Reshaping a minibinder for a Ferrimonas Hpt domain

The surface this binder covers is a largely helical patch of an Hpt domain-containing protein from Ferrimonas, with hydrophobic side chains bordered by acidic ones. All structures and binding outcomes here are computational estimates, and none has been measured.

Target sequence: MGQQGVIMAGVMDKDKIAQLAQDAGEDMLPMLLEVFLEELVHSQQELAQAGSAELAPVAHKIKGSAATFGASALYNASGTLESVAKGIEVGDPGILKHECLEIIQRTLQIYKSEFNIGQ

Starting design, a 92-residue minibinder: EEEREASEEELDKFIKLLAGLVDRVKKHKDDDDDDDDIDALLAFVKALFKVFLRMIREFREASDPDDRRELLEMIRRYFERIFAIVDRYLSQ

Predicted structure:
């Protein structure tokens, strides 16, 4: 049972994207989103290849980018992965890494579709 | 040839000035250790700088003179906009 509005709100915070456009100008938003998505593709590769020592710094980088661009599900997943990788929270870093990779893929699909990027 | 050298010199100056601006935001963050908003500002400014560097790369790769002129004008306009955005935030 899917709820389209809830699914997009859980992955994409449109209010933060609107604020980004207001701050940078509507004409800069497409280029900023392209930078974000290219960073995510790069980060997806980095995270997939990351050993235990790399998990926290890679997750931290993903978390910062997700915060800026309103990628709420990715922000939460990468934040949890960072905390577990640092030993601040209890959890399985392998499971959380896999979940973060899946959320990156879903975020890429939603942002490309919503903003018609790469199509 | 001389027009290419002049535009490259101008772009190098812009890169240095924006890199310095990123450093100013970074130093502002180090001085204000309880401001999560400044962390978000740093990430935003870094994204703006990456967009700017991509515009420069496109300018350097373009061969059509009209395309190069349009790209250079866009680069100049966005340099001033990025500087104004960050200066406004740091002046609060």
């Amino acid at each position: 049972m899917g709820q389209q509005g809830v699914i997009m709100a859980g992955v994409m915070d449109k209010d933060k994207i609107a604020q980004l456009a207001q701050d940078a100008g509507e004409d800069m938003l497409p280029m900023l989103l392209e930078v974000f998505l290219e960073e995510l593709v790069h980060s997806q590769q980095e995270l997939a290849q990351a050993g235990s020592a790399e998990l926290a710094p890679v997750a931290h980088k993903i978390k910062g980018s997700a915060a800026t661009f309103g990628a709420s599900a990715l922000y939460n997943a990468s934040g949890t992965l960072e905390s577990v990788a640092k030993g601040i929270e209890v959890g399985d870093p392998g499971i959380l890494k896999h979940e973060c990779l899946e959320i990156i893929q879903r975020t890429l699909q939603i942002y490309k579709s919503e903003f018609n990027i790469g199509q | 040839e001389e027009e290419r050298e002049a535009s490259e010199e101008e772009l190098d100056k812009f890169i240095k000035l924006l890199a310095g601006l990123v450093d100013r935001v970074k130093k502002h963050k180090d001085d204000d250790d309880d401001d999560d908003d400044i962390d978000a500002l740093l990430a935003f400014v870094k994204a703006l700088f990456k967009v700017f560097l991509r515009m420069i790369r496109e300018f350097r790769e373009a061969s059509d003179p009209d395309d190069r002129r349009e790209l250079l004008e866009m680069i100049r306009r966005y340099f001033e906009r990025i500087f104004a955005i960050v200066d406004r935030y740091l002046s609060q």

The binder's second and third helices face the target. Mutations always refer to the binder, and each trial is compared with the working design, the best one so far.

Trial 1. Would leaving out A19K+A40Q mean missing a better binder?

Result: No, predicted binding declines. Binder A19, in helix 1, has no lasting target contact, while A40, in helix 2, grazes target T68. The variant cannot be placed reliably on the target, so neither mutation can be singled out.

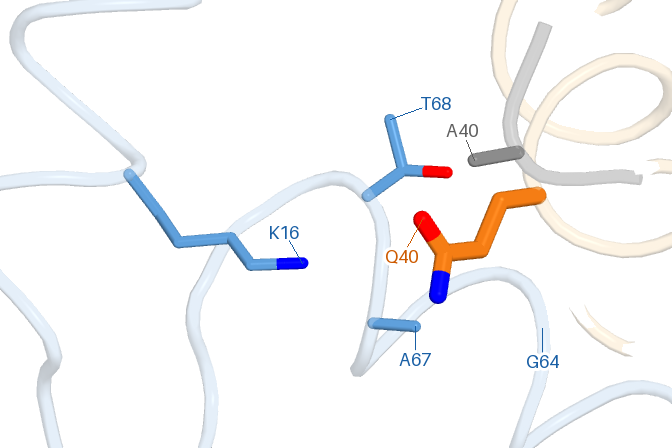
A40Q near target K16, G64, A67 and T68, with the old side chain gray, the new one orange and target residues blue. The close-ups each come from a single predicted structure, whose polar contacts are dashed; the text goes by what most predictions agree on, which may be fewer bonds.

Trial 2. Is E8A+R81N a gain or a loss for binding?

Result: Seemingly a loss, as modelled. Position 8 stays off the interface. In helix 3, R81 rests against target A24, hydrogen-bonds to its backbone and forms a salt bridge with target D27. The shorter, neutral asparagine only brushes D23 and A24. A new hydrogen bond from binder D39 to target H60 apparently does not compensate.

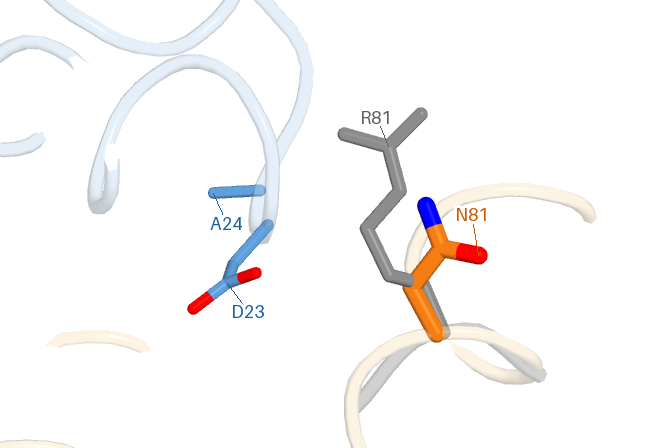
R81N near target D23 and A24, with the old binder laid onto the new pose.

Trial 3. R81N alone: good idea or bad idea?

Result: A bad idea here, as predicted binding drops. Asparagine keeps none of arginine's hold on target A24 and D27. This mutation is enough to hurt the starting design, probably because arginine's reach and charge suit that acidic edge.

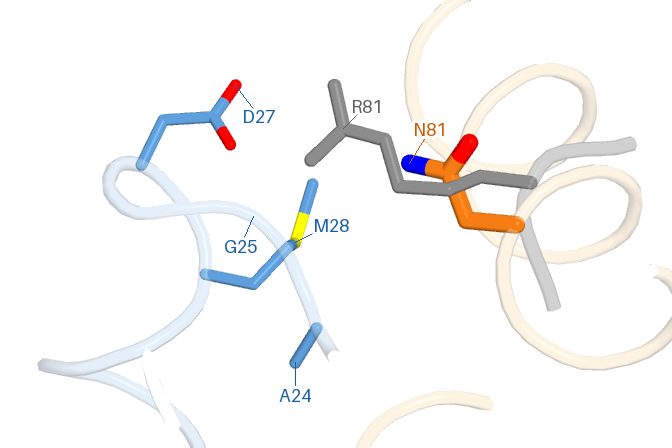
R81N beside target A24, G25, D27 and M28.

Trial 4. Is A47P+Y78N something I'd regret ordering?

Result: Probably, since computed binding gets far worse. Binder A47 lies against target F69, while Y78, in helix 3, contacts target M28 and hydrogen-bonds to D27. No dependable pose emerges for the variant. Proline may disrupt helix 2, and asparagine gives up a broad hydrophobic ring, so either could be responsible.

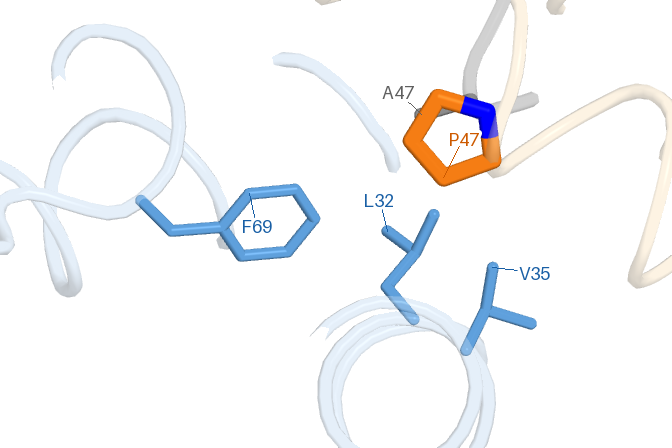
A47P among target L32, V35 and F69.

Trial 5. Would A47T+R81N count as affinity maturation?

Result: No, it erodes predicted affinity. Threonine touches target V35 as well as F69. This time N81 keeps the backbone hydrogen bond to target A24, and binder R77 takes over the salt bridge to D27. With so much preserved, the contacts do not explain the decline. The starting design remains the working design.

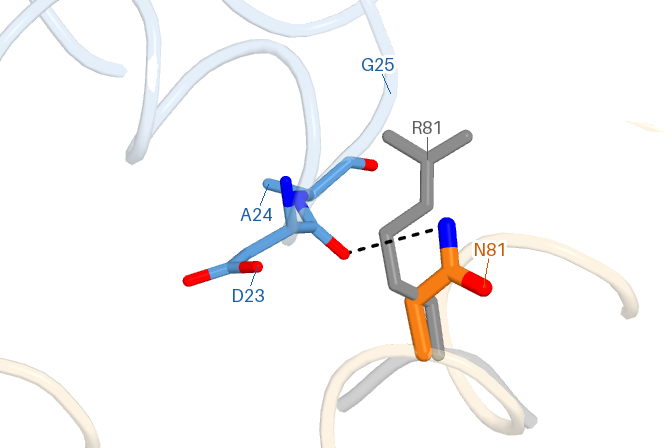
R81N near target D23, A24 and G25, with the old binder laid onto the new pose.

Trial 6. Which way does A43I+D64T shift affinity?

Result: Upward, the prediction says. In helix 2, A43 only skims target G64 and T68, whereas isoleucine settles against G64, S65 and T68, although binder F44 loses its contact with T68. Small target residues plausibly leave room for a larger, branched side chain. Binder position 64, in a loop, is off the interface before and after, which points to isoleucine without isolating it. Both mutations enter the working design.

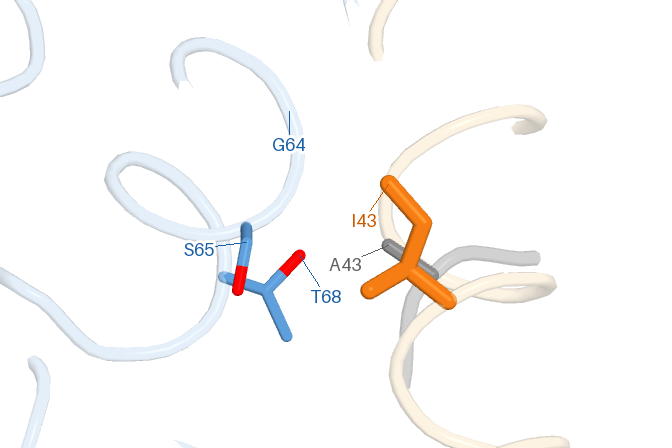
A43I against target G64, S65 and T68.

Trial 7. Would passing over A47F mean missing a better binder?

Result: No, it is expected to bind about the same. Alanine now lightly touches target L32, V35 and F69, while phenylalanine spreads across V35, F36, E39, S65 and F69. There is evidently room for a ring, but wider contact brings no predicted benefit. Alanine stays.

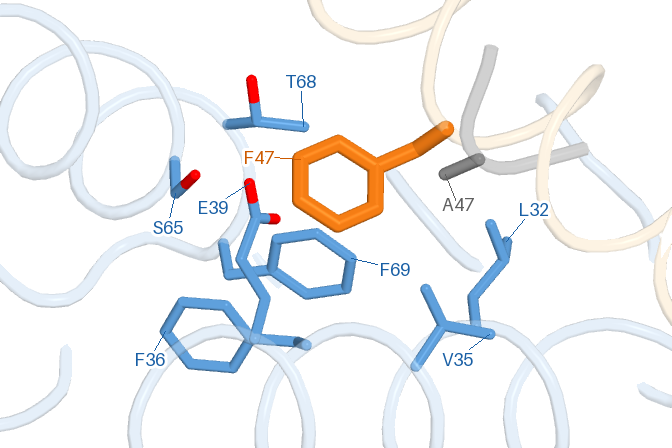
A47F among target L32, V35, F36, E39, S65, T68 and F69.

Trial 8. Does L48K+Y78K come out as a gain or a loss?

Result: A large predicted loss. Binder L48, in helix 2, sits against target L32, and Y78 now contacts just M28. With lysines in their place, the binding arrangement is uncertain. Burying charge against these hydrophobic residues is a likely problem, though the two effects cannot be separated.

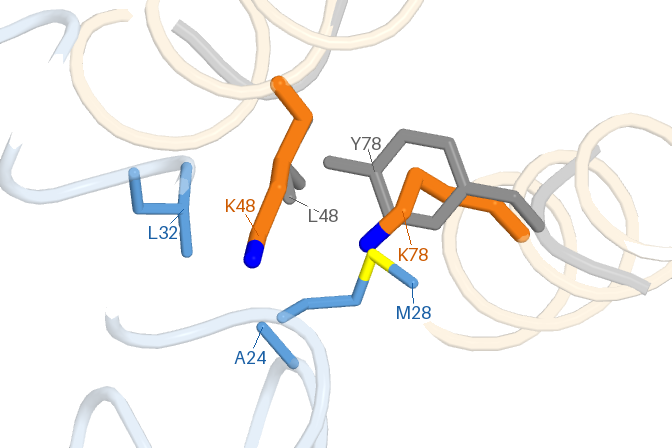
L48K+Y78K near target A24, M28 and L32, with the variant laid onto the earlier design's pose.

Trial 9. Y78M: good idea or bad idea?

Result: A bad idea, with modelled binding falling. Methionine meets target M28 as tyrosine does, while binder R77 gains a salt bridge to target D27 and binder I85 closes on D23. These contacts do not account for the drop. A flexible chain may simply fit less well than the ring.

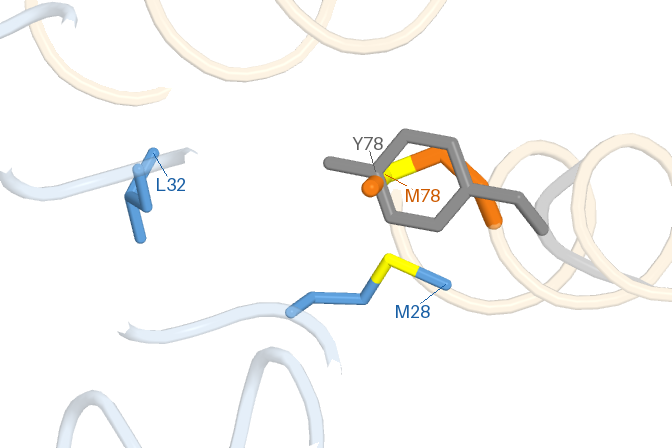
Y78M beside target M28 and L32.

Trial 10. Would I regret ordering R54Q+M55L?

Result: Probably, because predicted binding is much worse. In helix 2, R54 leans on target V35 and pairs with the charge of E38, and glutamine does neither. Leucine preserves methionine's contact with target M31, and binder I85 moves against target D23. The lost salt bridge is the likelier cause, but it is not tested alone.

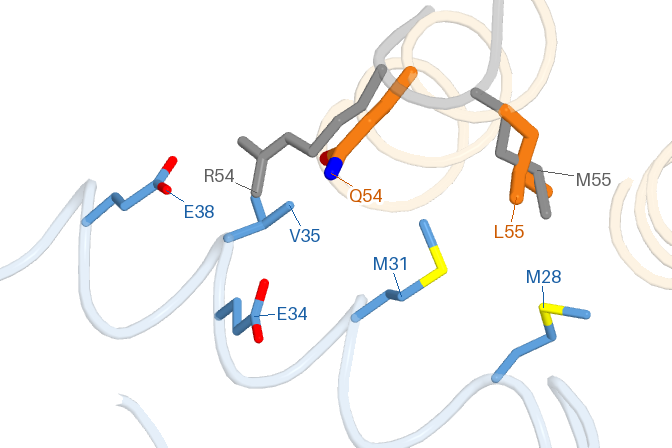
R54Q+M55L facing target M28, M31, E34, V35 and E38.

Trial 11. Is R81W+I85F an affinity-maturing change?

Result: No, computed affinity erodes sharply. Binder R81 bonds to target A24 and D27, while I85, a helical turn away, grazes D23 and A24. The variant has no trustworthy pose. Two bulky aromatics may crowd this edge, and neither offers the acids a complementary charge.

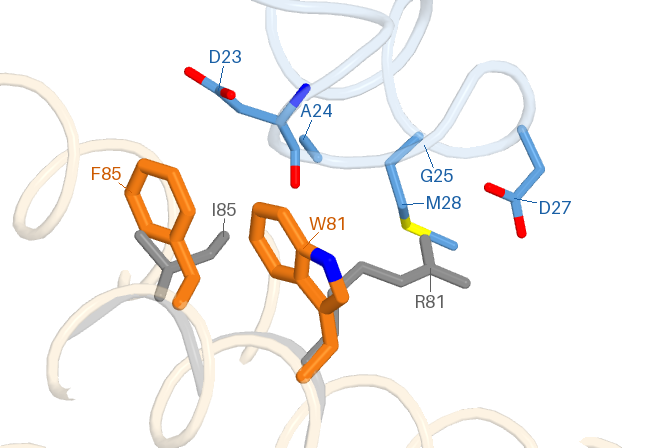
R81W+I85F near target D23, A24, G25, D27 and M28, with the variant laid onto the earlier design's pose.

Trial 12. In which direction does R81K+I85N move affinity?

Result: Downward, by prediction. Lysine keeps the positive charge but only brushes target A24 and G25, without arginine's hydrogen bond or salt bridge. N85 has just a faint contact with target D23. Charge alone seems insufficient at 81, although the second mutation may contribute.

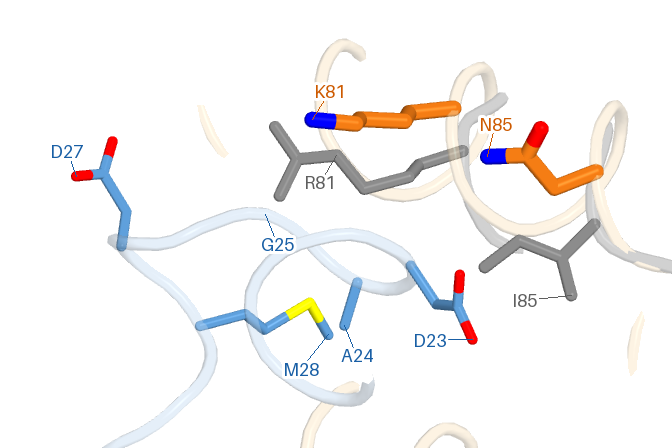
R81K+I85N beside target D23, A24, G25, D27 and M28.

Trial 13. Would skipping A40Q+Y78L mean missing a better binder?

Result: Yes, it is predicted to bind better. Where alanine grazes target T68, glutamine reaches A67, and leucine takes over tyrosine's contact with M28. Binder F44 gains target L32, binder M74 joins in at M28, and binder R77 bridges to target D27. A compact leucine may let its neighbors settle closer, but neither mutation is isolated, and A40Q also belongs to the weaker pair in trial 1. Both join the working design.

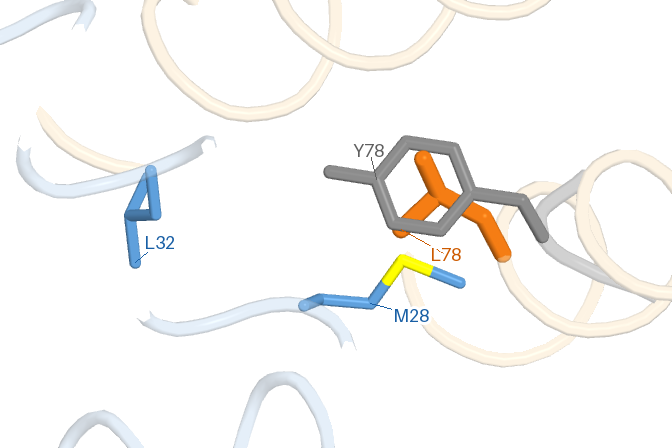
Y78L beside target M28 and L32.

Trial 14. Is D34G a gain or a loss?

Result: Seemingly neither, as the prediction is a wash. Neither aspartate nor glycine at this binder loop position engages the target, which probably explains the indifference. The mutation is not kept.

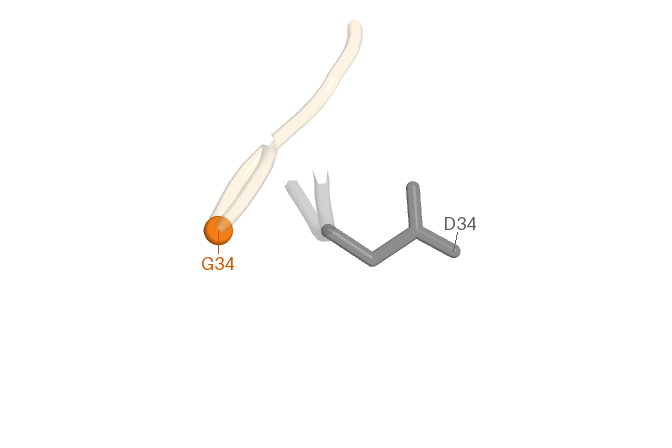
D34G, with no target residue close enough to be drawn.

Trial 15. M74N: good idea or bad idea?

Result: Neither, really, since predicted binding holds steady. Methionine in helix 3 touches target M28, and asparagine lets go. That contact appears dispensable, perhaps because binder L78 also covers M28. The working design keeps methionine.

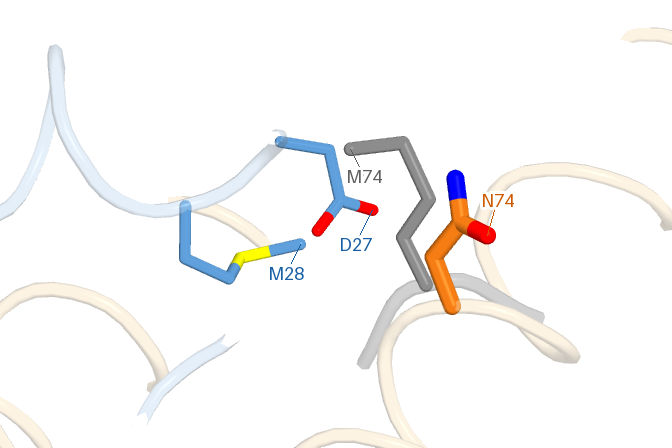
M74N near target D27 and M28.

Trial 16. On the current working design, is R81N an order I'd regret?

Result: No, it improves predicted binding. Here R81 has already lost its salt bridge to target D27, which binder R77 now serves. Asparagine retains the contact and backbone hydrogen bond with target A24, and binder R88 gains a salt bridge to target D23. Unlike in trial 3, shortening the side chain seems to sacrifice little. R77 cannot be the whole explanation, since it also bridges to D27 in trial 5. R81N is carried forward.

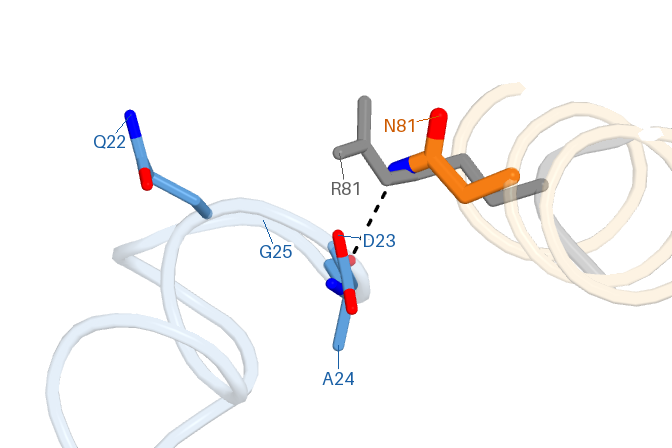
R81N beside target Q22, D23, A24 and G25.

Trial 17. Would Q40S+L48W be considered affinity-maturing?

Result: No, modelled affinity falls steeply. Serine only skims target A67 and T68, loosening glutamine's contact with A67. Tryptophan keeps leucine's partner, target L32, and reaches A24, but binder F44 loses target D23. The large ring may wedge the surfaces apart, though serine could share the blame.

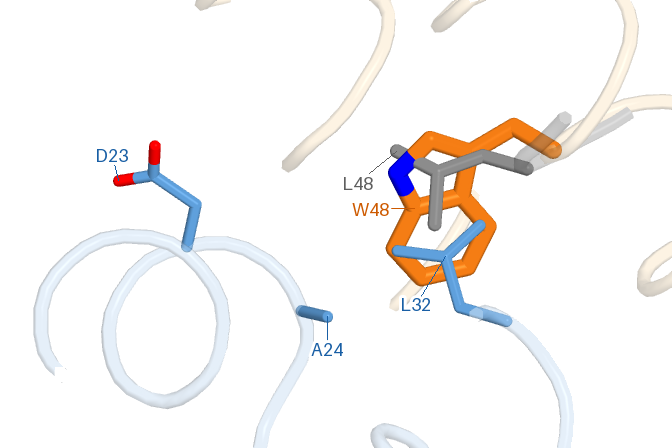
L48W near target D23, A24 and L32.

Trial 18. Which way does D30A+F44L shift affinity?

Result: Neither way, with predicted affinity essentially unchanged. Position 30, in helix 1, stays clear of the target. At 44, leucine keeps phenylalanine's contacts with target L20 and L32 and gives up D23, suggesting that hydrophobic contact matters more than the ring itself. The pair is not adopted.

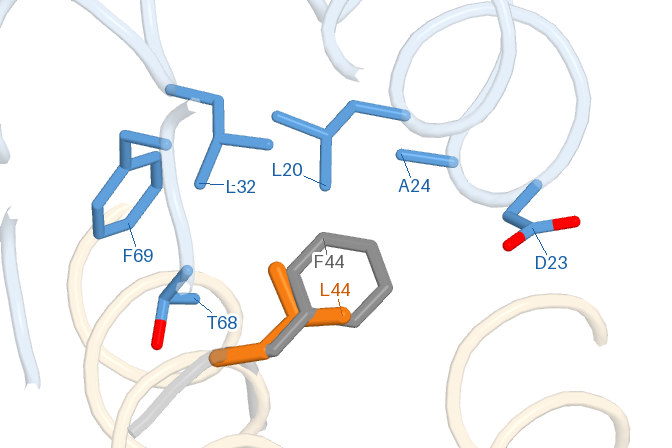
F44L among target L20, D23, A24, L32, T68 and F69.

Trial 19. Would omitting F49V mean missing a better binder?

Result: No, computed binding is about the same. Although position 49 lies in helix 2 among interface residues, neither side chain has a persistent target contact, so there is probably little to gain or lose. Phenylalanine stays.

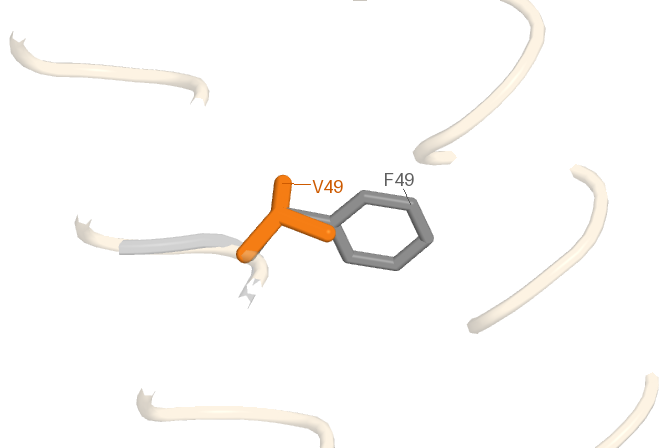
F49V, with no target residue near enough to be drawn.

The best design overall comes from trial 16 and carries A40Q+A43I+D64T+Y78L+R81N. It is predicted to bind far better than the start, with a confidently modelled interface.

Final sequence: EEEREASEEELDKFIKLLAGLVDRVKKHKDDDDDDDDIDQLLIFVKALFKVFLRMIREFREASTPDDRRELLEMIRRLFENIFAIVDRYLSQ

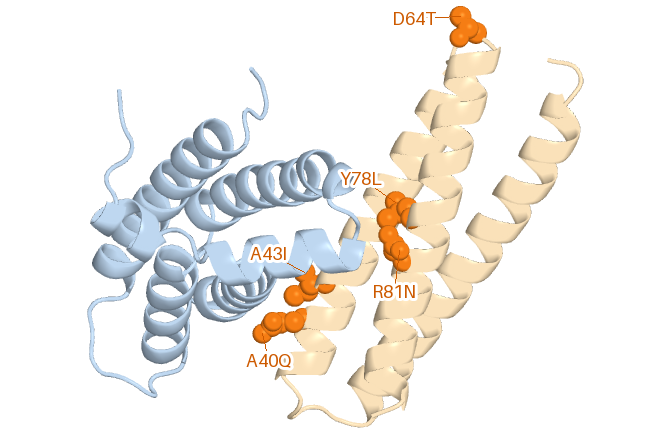
The whole final complex, with the target pale blue, the binder pale orange and side chains that differ from the start as orange spheres.

The predictions favor a hydrophobic center of moderate bulk. Binder F44, L48, V51, M55 and L78 cover target L20, M28, M31 and L32, and leucine also serves at 44. Position 78 is particular: leucine does well alongside Q40, whereas methionine alone falls short of tyrosine. At one edge, binder I43 and Q40 extend the interface over target G64, S65, A67 and T68.

Around that center, the models favor basic side chains facing the target's acids: binder K50 with E39, R54 with E38, R77 with D27 and R88 with D23. Position 81 does best with a hydrogen-bond donor for the backbone of target A24, arginine while it also reaches D27, and asparagine in the later design.

The changes to avoid, judging from paired mutations, are lysines at 48 and 78, proline at 47, tryptophan at 48, large aromatics at 81 and 85, and loss of arginine at 54. Extra contact from a ring at 47 earns no predicted gain, and the changes tried at 30, 34, 49 and 74 appear to matter little.